Engineer: A tryptophan, ringed by side chains from the binder's helices, marks this site on the ribosomal protein S18 acetylase RimI from Cyclobacteriaceae.

The target sequence is MIQISPAQTEDLIHVQAIAHQTWPHTFGNILSPKQIDYMLNWMYDLKMLEKQQLEQGHTFLIAEETGEKLGFTGFQIDQEPGKTKIHKIYILPSAQGKGIGKKLIEAIKEIALEKNQSSLLLNVNKYNEGAIRFYEYLGFVKIKSEVIDIGNGYVMDDFVFEMKL

The starting minibinder, 74 residues long, is ESKFDAFLESPEGEKLRSEWMDLMDYLAMNGLFGGDDDEDFKERLKDFMDEFQEAHENDDAEAAKRAMRKLLRQ

The predicted pose of the binder on its target:
């Protein structure tokens, strides 16, 4: 049975470990494993995650089954007044298809309702059709299309999705 | 404490690392595909790694800052 629980500060090493297990899928044909380890140690380190949790209002939840950490989410209550922003949803490739994404979002919704939030917000790339269908199934609605221009002609086609609570 | 380390732990370094984390989270969750610009980003990421590691080896905080800003277009 999959359990969703708040991460204590000492649990943030599991958040980092899940990121380490997922990044090779995305970045492995660009960066070597050694380079990915280097980036995580400098740019996704425990001190940064701890500051997000303790100083910047981020909450982390971990999904686990029989002691195995299978995924996590990071989100922020009142990122805008009354709006909860979901920043991170990570699920190990080996744990896909177990409904973990739904359980994580349902846990966020429960916390957001308790904190009197009016909606959940998230960003998703226009071309990530599977995630879009999943979010729509859960009750998210596209409220904005945007182009994120990060220079030199590089852009990301982004959708902002909202679930009203 | 090296100049490289001191920069990364400074308020400016932490801000740039946070923005880098946000970008990498987005890409990890969504993938690098989705537009004609994937090859440009792959090249920028490889260039970043080379420049950032060289800045580390040379203890060059300004080079590290330039590399991070270049990737993030700051």
């Amino acid at each position: 049975m999959i359990q969703i629980s708040p991460a204590q500060t000492e649990d943030l090493i599991h958040v980092q470990a899940i990121a380490h297990q997922t990044w090779p899928h995305t970045f492995g044909n660009i960066l070597s494993p050694k380079q990915i380890d280097y980036m995580l140690n400098w740019m996704y380190d425990l001190k940064m995650l701890e500051k997000q949790q303790l100083e910047q209002g981020h909450t982390f939840l971990i999904a686990e089954e029989t002691g195995e950490k299978l995924g996590f989410t990071g989100f922020q209550i009142d990122q805008e007044p009354g709006k909860t922003k979901i920043h991170k949803i990570y699920i190990l490739p080996s744990a896909q298809g177990k409904g973990i994404g739904k359980k994580l979002i349902e846990a966020i919704k429960e916390i957001a309702l308790e904190k009197n939030q009016s909606s959940l917000l998230l960003n998703v790339n226009k071309y990530n059709e599977g995630a879009i269908r999943f979010y729509e199934y859960l009750g998210f609605v596209k409220i904005k299309s945007e182009v994120i221009d990060i220079g030199n002609g590089y852009v990301m086609d982004d959708f902002v999705f909202e679930m009203k609570l | 404490e090296s100049k490289f380390d001191a920069f990364l732990e400074s308020p400016e370094g932490e801000k740039l690392r946070s923005e880098w984390m946000d970008l990498m989270d987005y890409l990890a969750m969504n993938g690098l595909f989705g537009g004609d610009d994937d090859e440009d980003f792959k090249e920028r990421l490889k260039d970043f790694m080379d420049e950032f590691q060289e800045a580390h080896e040379n203890d060059d905080a300004e080079a590290a800052k330039r590399a991070m800003r270049k990737l993030l277009r700051q």

What do the binder substitutions R17M and W20I do?

Analyst: All structures and binding outcomes here are computed, not measured. This pair in helix 2 is predicted to be neutral. Met17 gives up arginine's salt bridge to target Asp45 and hydrogen bond to the Trp42 backbone, while Ile20 loses target Met39. Both still touch target Met43. The start remains the running best.

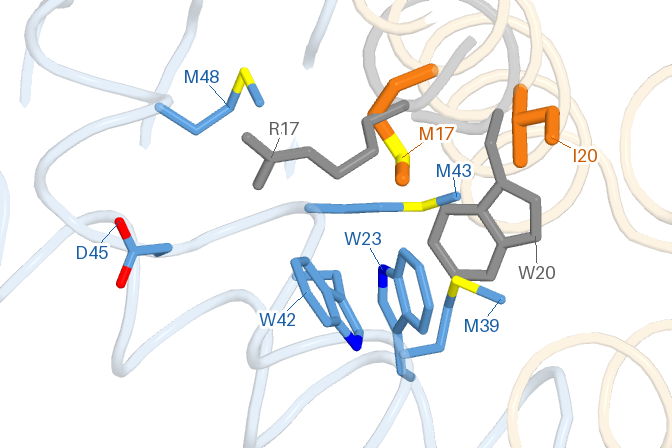
R17M and W20I near target Met39, Trp42, Met43 and Asp45, with old side chains gray, new ones orange and target residues blue. The close-ups each come from a single predicted structure, whose polar contacts are dashed; some don't hold up in repeat predictions, and the text doesn't count them.

Engineer: What about A28E and N30H?

Analyst: They come out behind in the prediction. Glu28 adds a hydrogen bond to target Thr26, but His30 trades asparagine's contacts with target Asn125 for Asn123 and Val124. The end of helix 2 may fit the smaller originals better.

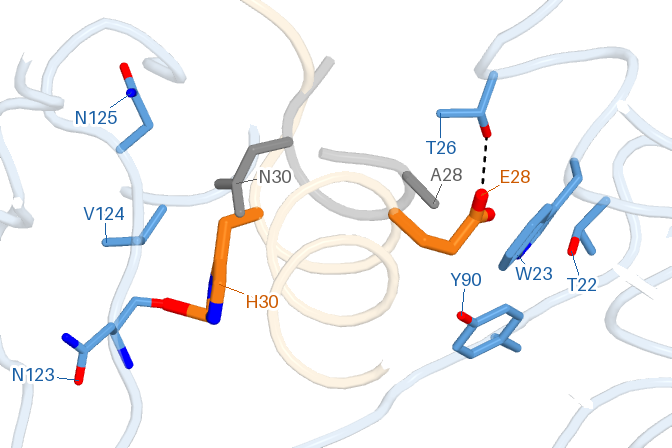
A28E and N30H near target Thr26, Tyr90, Asn123 and Asn125.

Engineer: And R17K with D25L?

Analyst: That is expected to be a much weaker binder. Lys17 keeps the salt bridge to target Asp45. Leu25 lies against target Tyr44, Lys88 and Tyr90, but cannot reproduce aspartate's salt bridge and hydrogen bonds. Leaving those polar groups unpartnered is the likely cost.

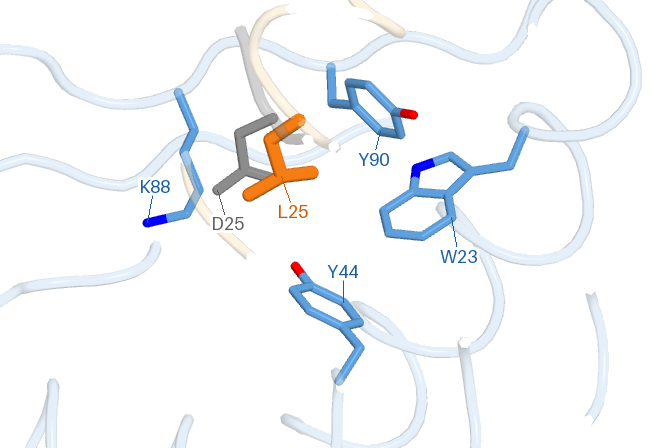
D25L among target Trp23, Tyr44, Lys88 and Tyr90.

Engineer: How do F33Y and D37T fare?

Analyst: They come out level in the prediction. In the binder's loop, Tyr33 meets target Asn125, Tyr127 and Asn128, where phenylalanine only grazes Tyr127. Thr37 keeps the contact with target Tyr154. The added packing brings no evident benefit, and neither is kept.

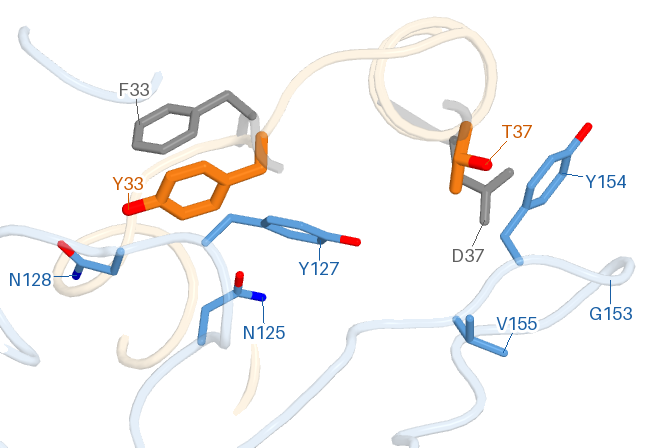
F33Y and D37T near target Asn125, Tyr127, Asn128 and Tyr154.

Engineer: What happens with E9D and L23R?

Analyst: Predicted affinity is about unchanged. Asp9 in helix 1 gains a salt bridge to target Lys47, while Arg23 loses leucine's hydrophobic contact with target Met156. The effects may cancel.

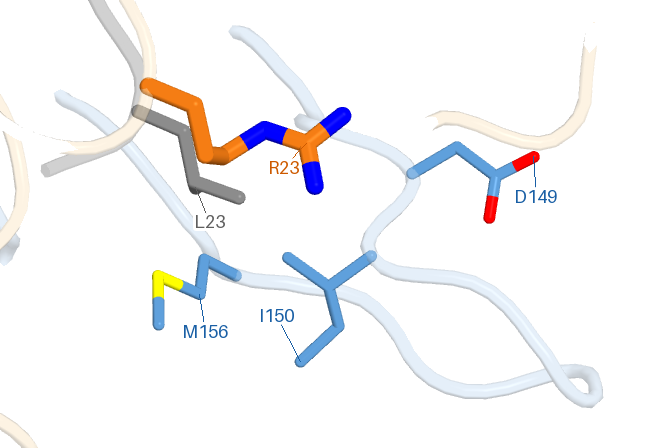
L23R near target Asp149, Ile150 and Met156.

Engineer: And K42S with Q53N, in helix 3?

Analyst: This trial is predicted to be neutral. Ser42 still reaches target Ile30, and the shorter Asn53 largely withdraws from target Tyr38, suggesting that neither long side chain is essential.

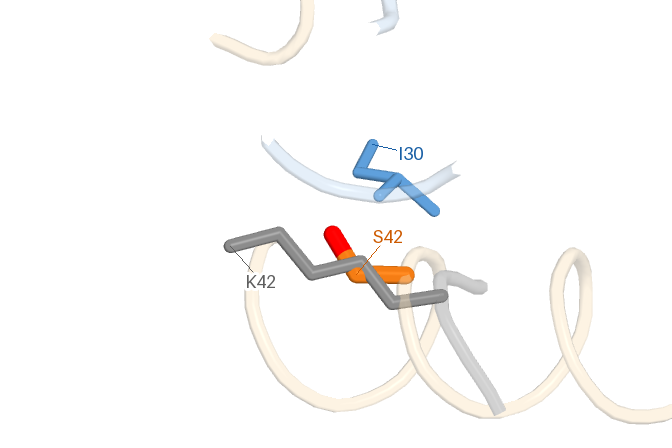
K42S beside target Ile30.

Engineer: What about D25L with M49E?

Analyst: They are expected to reduce affinity sharply. Leu25 again forfeits the polar bonds to target Tyr44, Lys88 and Tyr90. Glu49 hydrogen-bonds to target Gln35 but loses Tyr38 and puts charge beside Leu31 and Met39. D25L is the suspect common to both large setbacks, though it never appears alone.

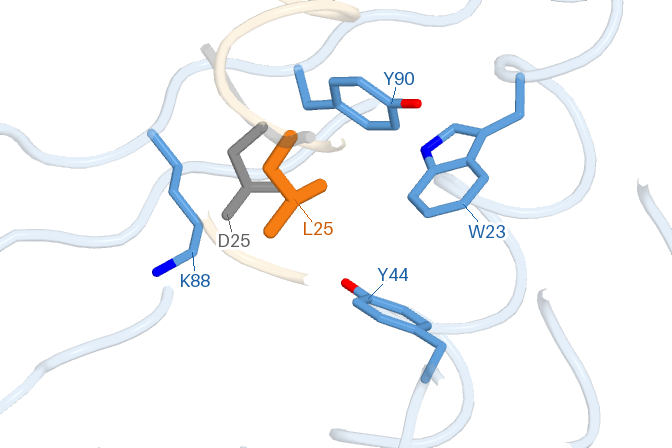
D25L facing target Trp23, Tyr44, Lys88 and Tyr90.

Engineer: What do M29G and M68V do?

Analyst: They give a far poorer predicted binder. Gly29 removes the side chain resting on target strand residues Lys88, Ile89 and Tyr90, and Val68 in helix 4 no longer reaches target Met43. Lost packing probably matters, and glycine may also loosen helix 2.

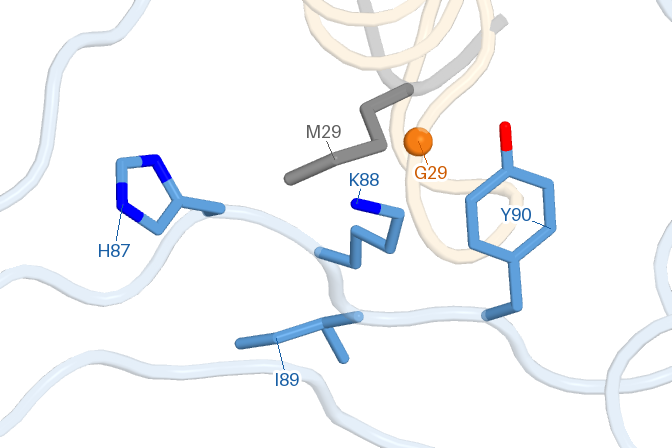
M29G beside target His87, Lys88, Ile89 and Tyr90.

Engineer: And R17I with K42F?

Analyst: The pair is predicted to be strongly deleterious. Ile17 loses the bridge to target Asp45, while Phe42 keeps target Ile30. Met17 lacks that bridge too without evident harm, so a likelier cause is binder Phe4 and Leu8 slipping off target Trp42, perhaps because branched isoleucine suits the helix poorly.

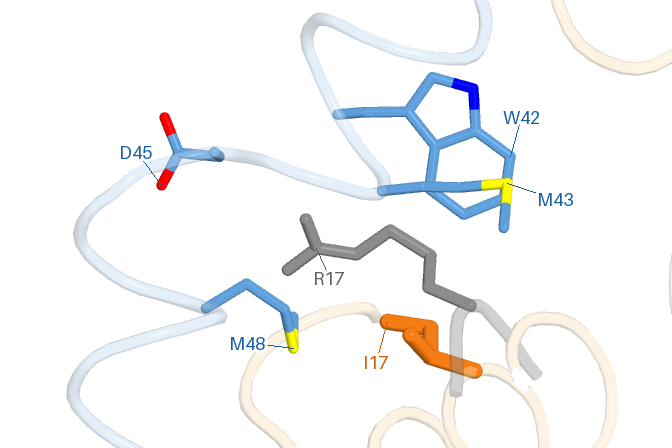
R17I near target Trp42, Met43, Asp45 and Met48.

Engineer: How about S18D and M24L?

Analyst: They are predicted to be beneficial, and this design becomes the running best. Leu24 keeps methionine's contacts with target Trp23, Phe27 and Met39 and adds Met43, plausibly filling this hydrophobic patch better. Asp18, like serine, only skims the target. Elsewhere, binder Phe33 and Phe41 engage target Tyr154, though some hydrogen bonds disappear. Neither substitution can take sole credit.

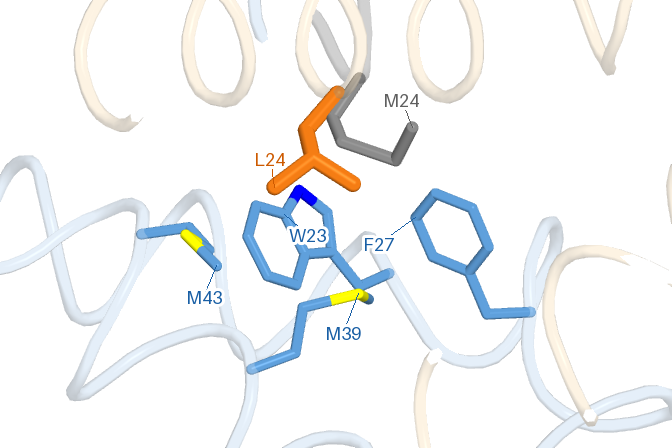
M24L among target Trp23, Phe27, Met39 and Met43.

Engineer: On that design, what do R17K and D37N do?

Analyst: They are expected to enhance affinity, and both join the running best. Lys17 preserves arginine's contacts with target Asp45 and Met48. Asn37 in helix 3 stays against target Tyr154 and adds a hydrogen bond to the Gly153 backbone. Its amide can donate a bond that aspartate cannot, which may explain the gain.

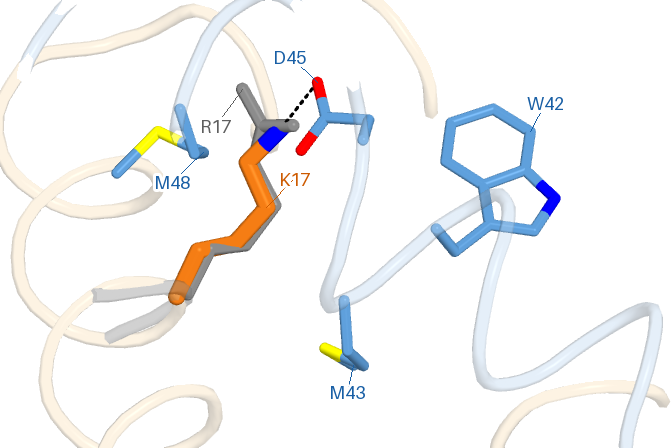
R17K near target Trp42, Met43, Asp45 and Met48.

Engineer: What about F4L and K17Y?

Analyst: They come out far behind in the prediction. Leu4 still touches target Trp42. Tyr17 exchanges the bridge to target Asp45 for hydrogen bonds to the Trp42 and Met43 backbone. A bulky ring at 17 or the missing one at 4 could be responsible.

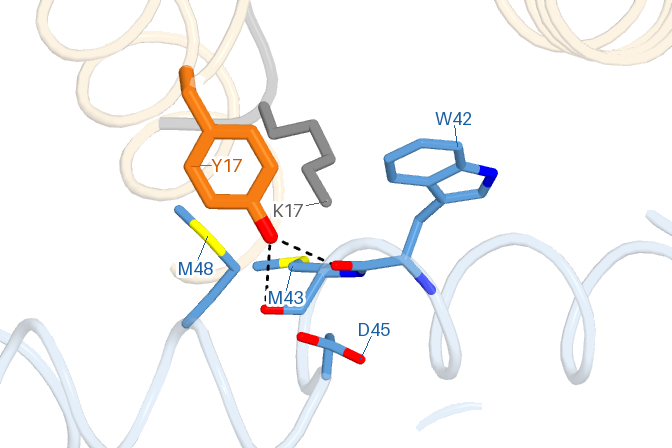
K17Y near target Trp42, Met43, Asp45 and Met48.

Engineer: And A28V with Q53M?

Analyst: This is an equally good predicted binder, more or less, so the running best stands. Val28 adds packing with target Trp23 and Phe27 but loses a backbone hydrogen bond to Thr26, possibly an even trade. Met53 lies against target Tyr38 as glutamine does.

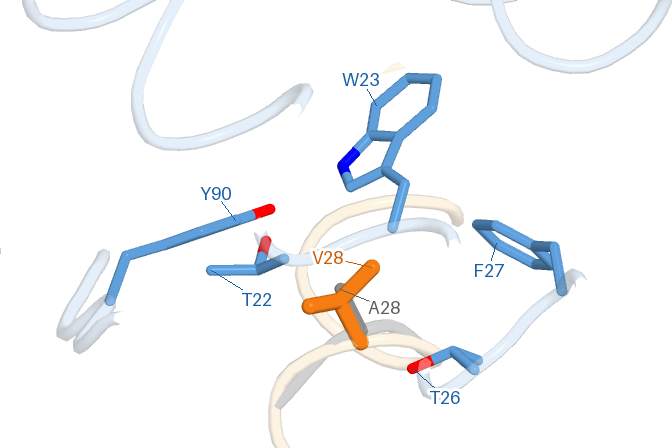
A28V near target Trp23, Thr26, Phe27 and Tyr90.

Engineer: How do L71F and R73G fare at the C-terminus?

Analyst: They are predicted to be deleterious. Phe71 loses a backbone hydrogen bond to target Asn152, while position 73 stays at the fringe. Binder Phe33 also leaves target Asn125 and Tyr154, so the cost may be partly indirect.

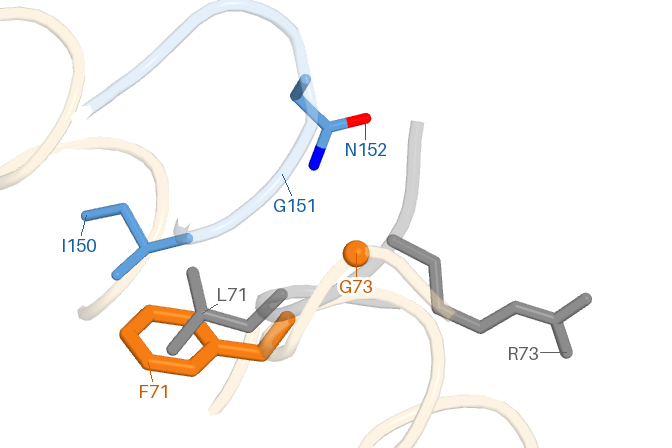
L71F and R73G near target Ile150, Gly151 and Asn152.

Engineer: What about L32G and G34A in the loop?

Analyst: Expect a weaker binder. Position 32 makes little contact either way, and Ala34 gains target Tyr127. However, binder Phe33 loses target Asn125 and Tyr154, and binder Asn37 loses its bond to target Gly153. Moving the glycine probably reshapes the loop.

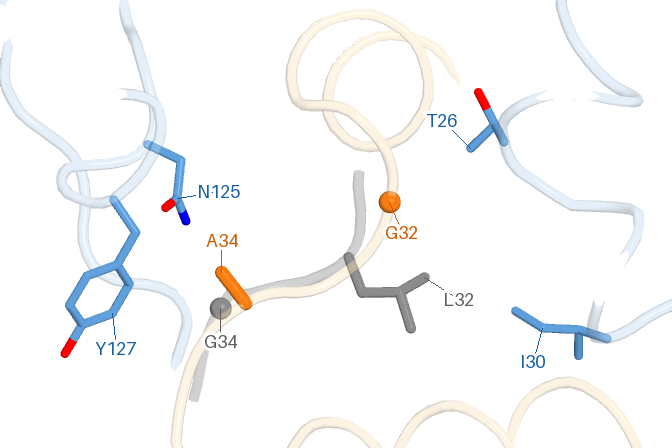
L32G and G34A near target Thr26, Ile30, Asn125 and Tyr127.

Engineer: And D40A with H56D?

Analyst: These helix 3 substitutions come out behind in the prediction. Ala40 touches target Tyr154 but loses the hydrogen bond. Asp56 still bonds to target Tyr38 but lacks histidine's ring contact with Trp42. Either loss could matter.

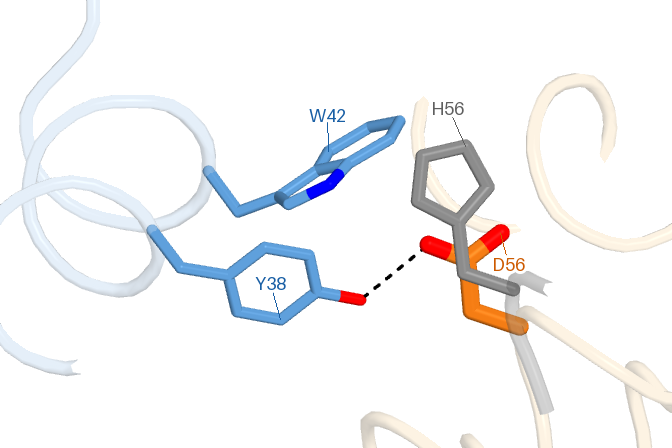
H56D beside target Tyr38 and Trp42.

Engineer: What do D25E and D40N do?

Analyst: They are expected to reduce affinity greatly. Asn40 keeps the hydrogen bond to target Tyr154. Glu25 holds target Tyr44 and Lys88 but loses the bond to Tyr90, and binder Glu14 loses target Met48 and Lys51. Glutamate may be too long here, although these modest changes do not fully explain the drop.

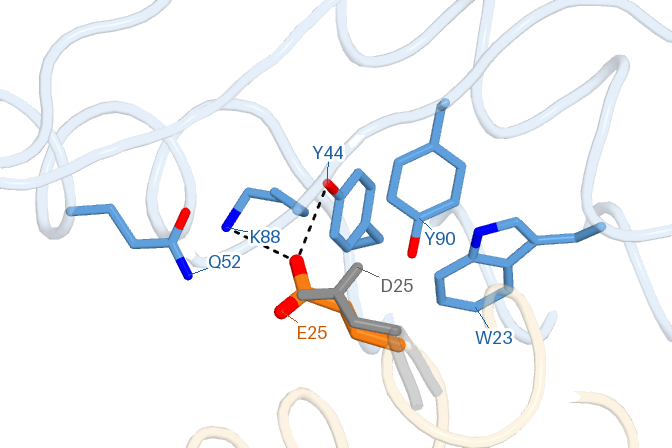
D25E among target Tyr44, Lys88 and Tyr90.

Engineer: Which design is best overall?

Analyst: The one carrying R17K, S18D, M24L and D37N. It is a far better predicted binder than the start, with a confidently modelled interface.

Its sequence is ESKFDAFLESPEGEKLKDEWMDLLDYLAMNGLFGGDNDEDFKERLKDFMDEFQEAHENDDAEAAKRAMRKLLRQ

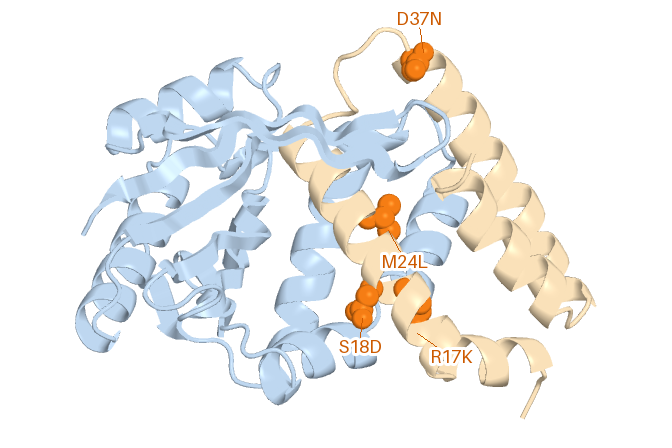
The final complex, with the target pale blue, the binder pale orange and substituted side chains as orange spheres.

Engineer: What does this target want from a binder?

Analyst: The predictions favor a hydrophobic face with closely fitted polar anchors, though paired substitutions leave individual roles inferred. Binder Leu24, Leu27, Leu45, Met49 and Phe52 cover the patch around target Phe27, Met39 and Met43, while binder Phe4 and His56 meet target Trp42. The best-supported anchor is binder Asp25, whose short carboxylate links target Tyr44, Lys88 and Tyr90, with binder Met29 packing alongside and Asn30 supplying hydrogen bonds.

They also favor hydrogen-bonding side chains at binder 37 and 40, facing target Gly153 and Tyr154, and a long, flexible one at 17: lysine, arginine or methionine. They disfavor leucine or glutamate at 25, isoleucine or tyrosine at 17, trimming the methionines at 29 and 68 together, and changes that pull binder Phe33 away from the target.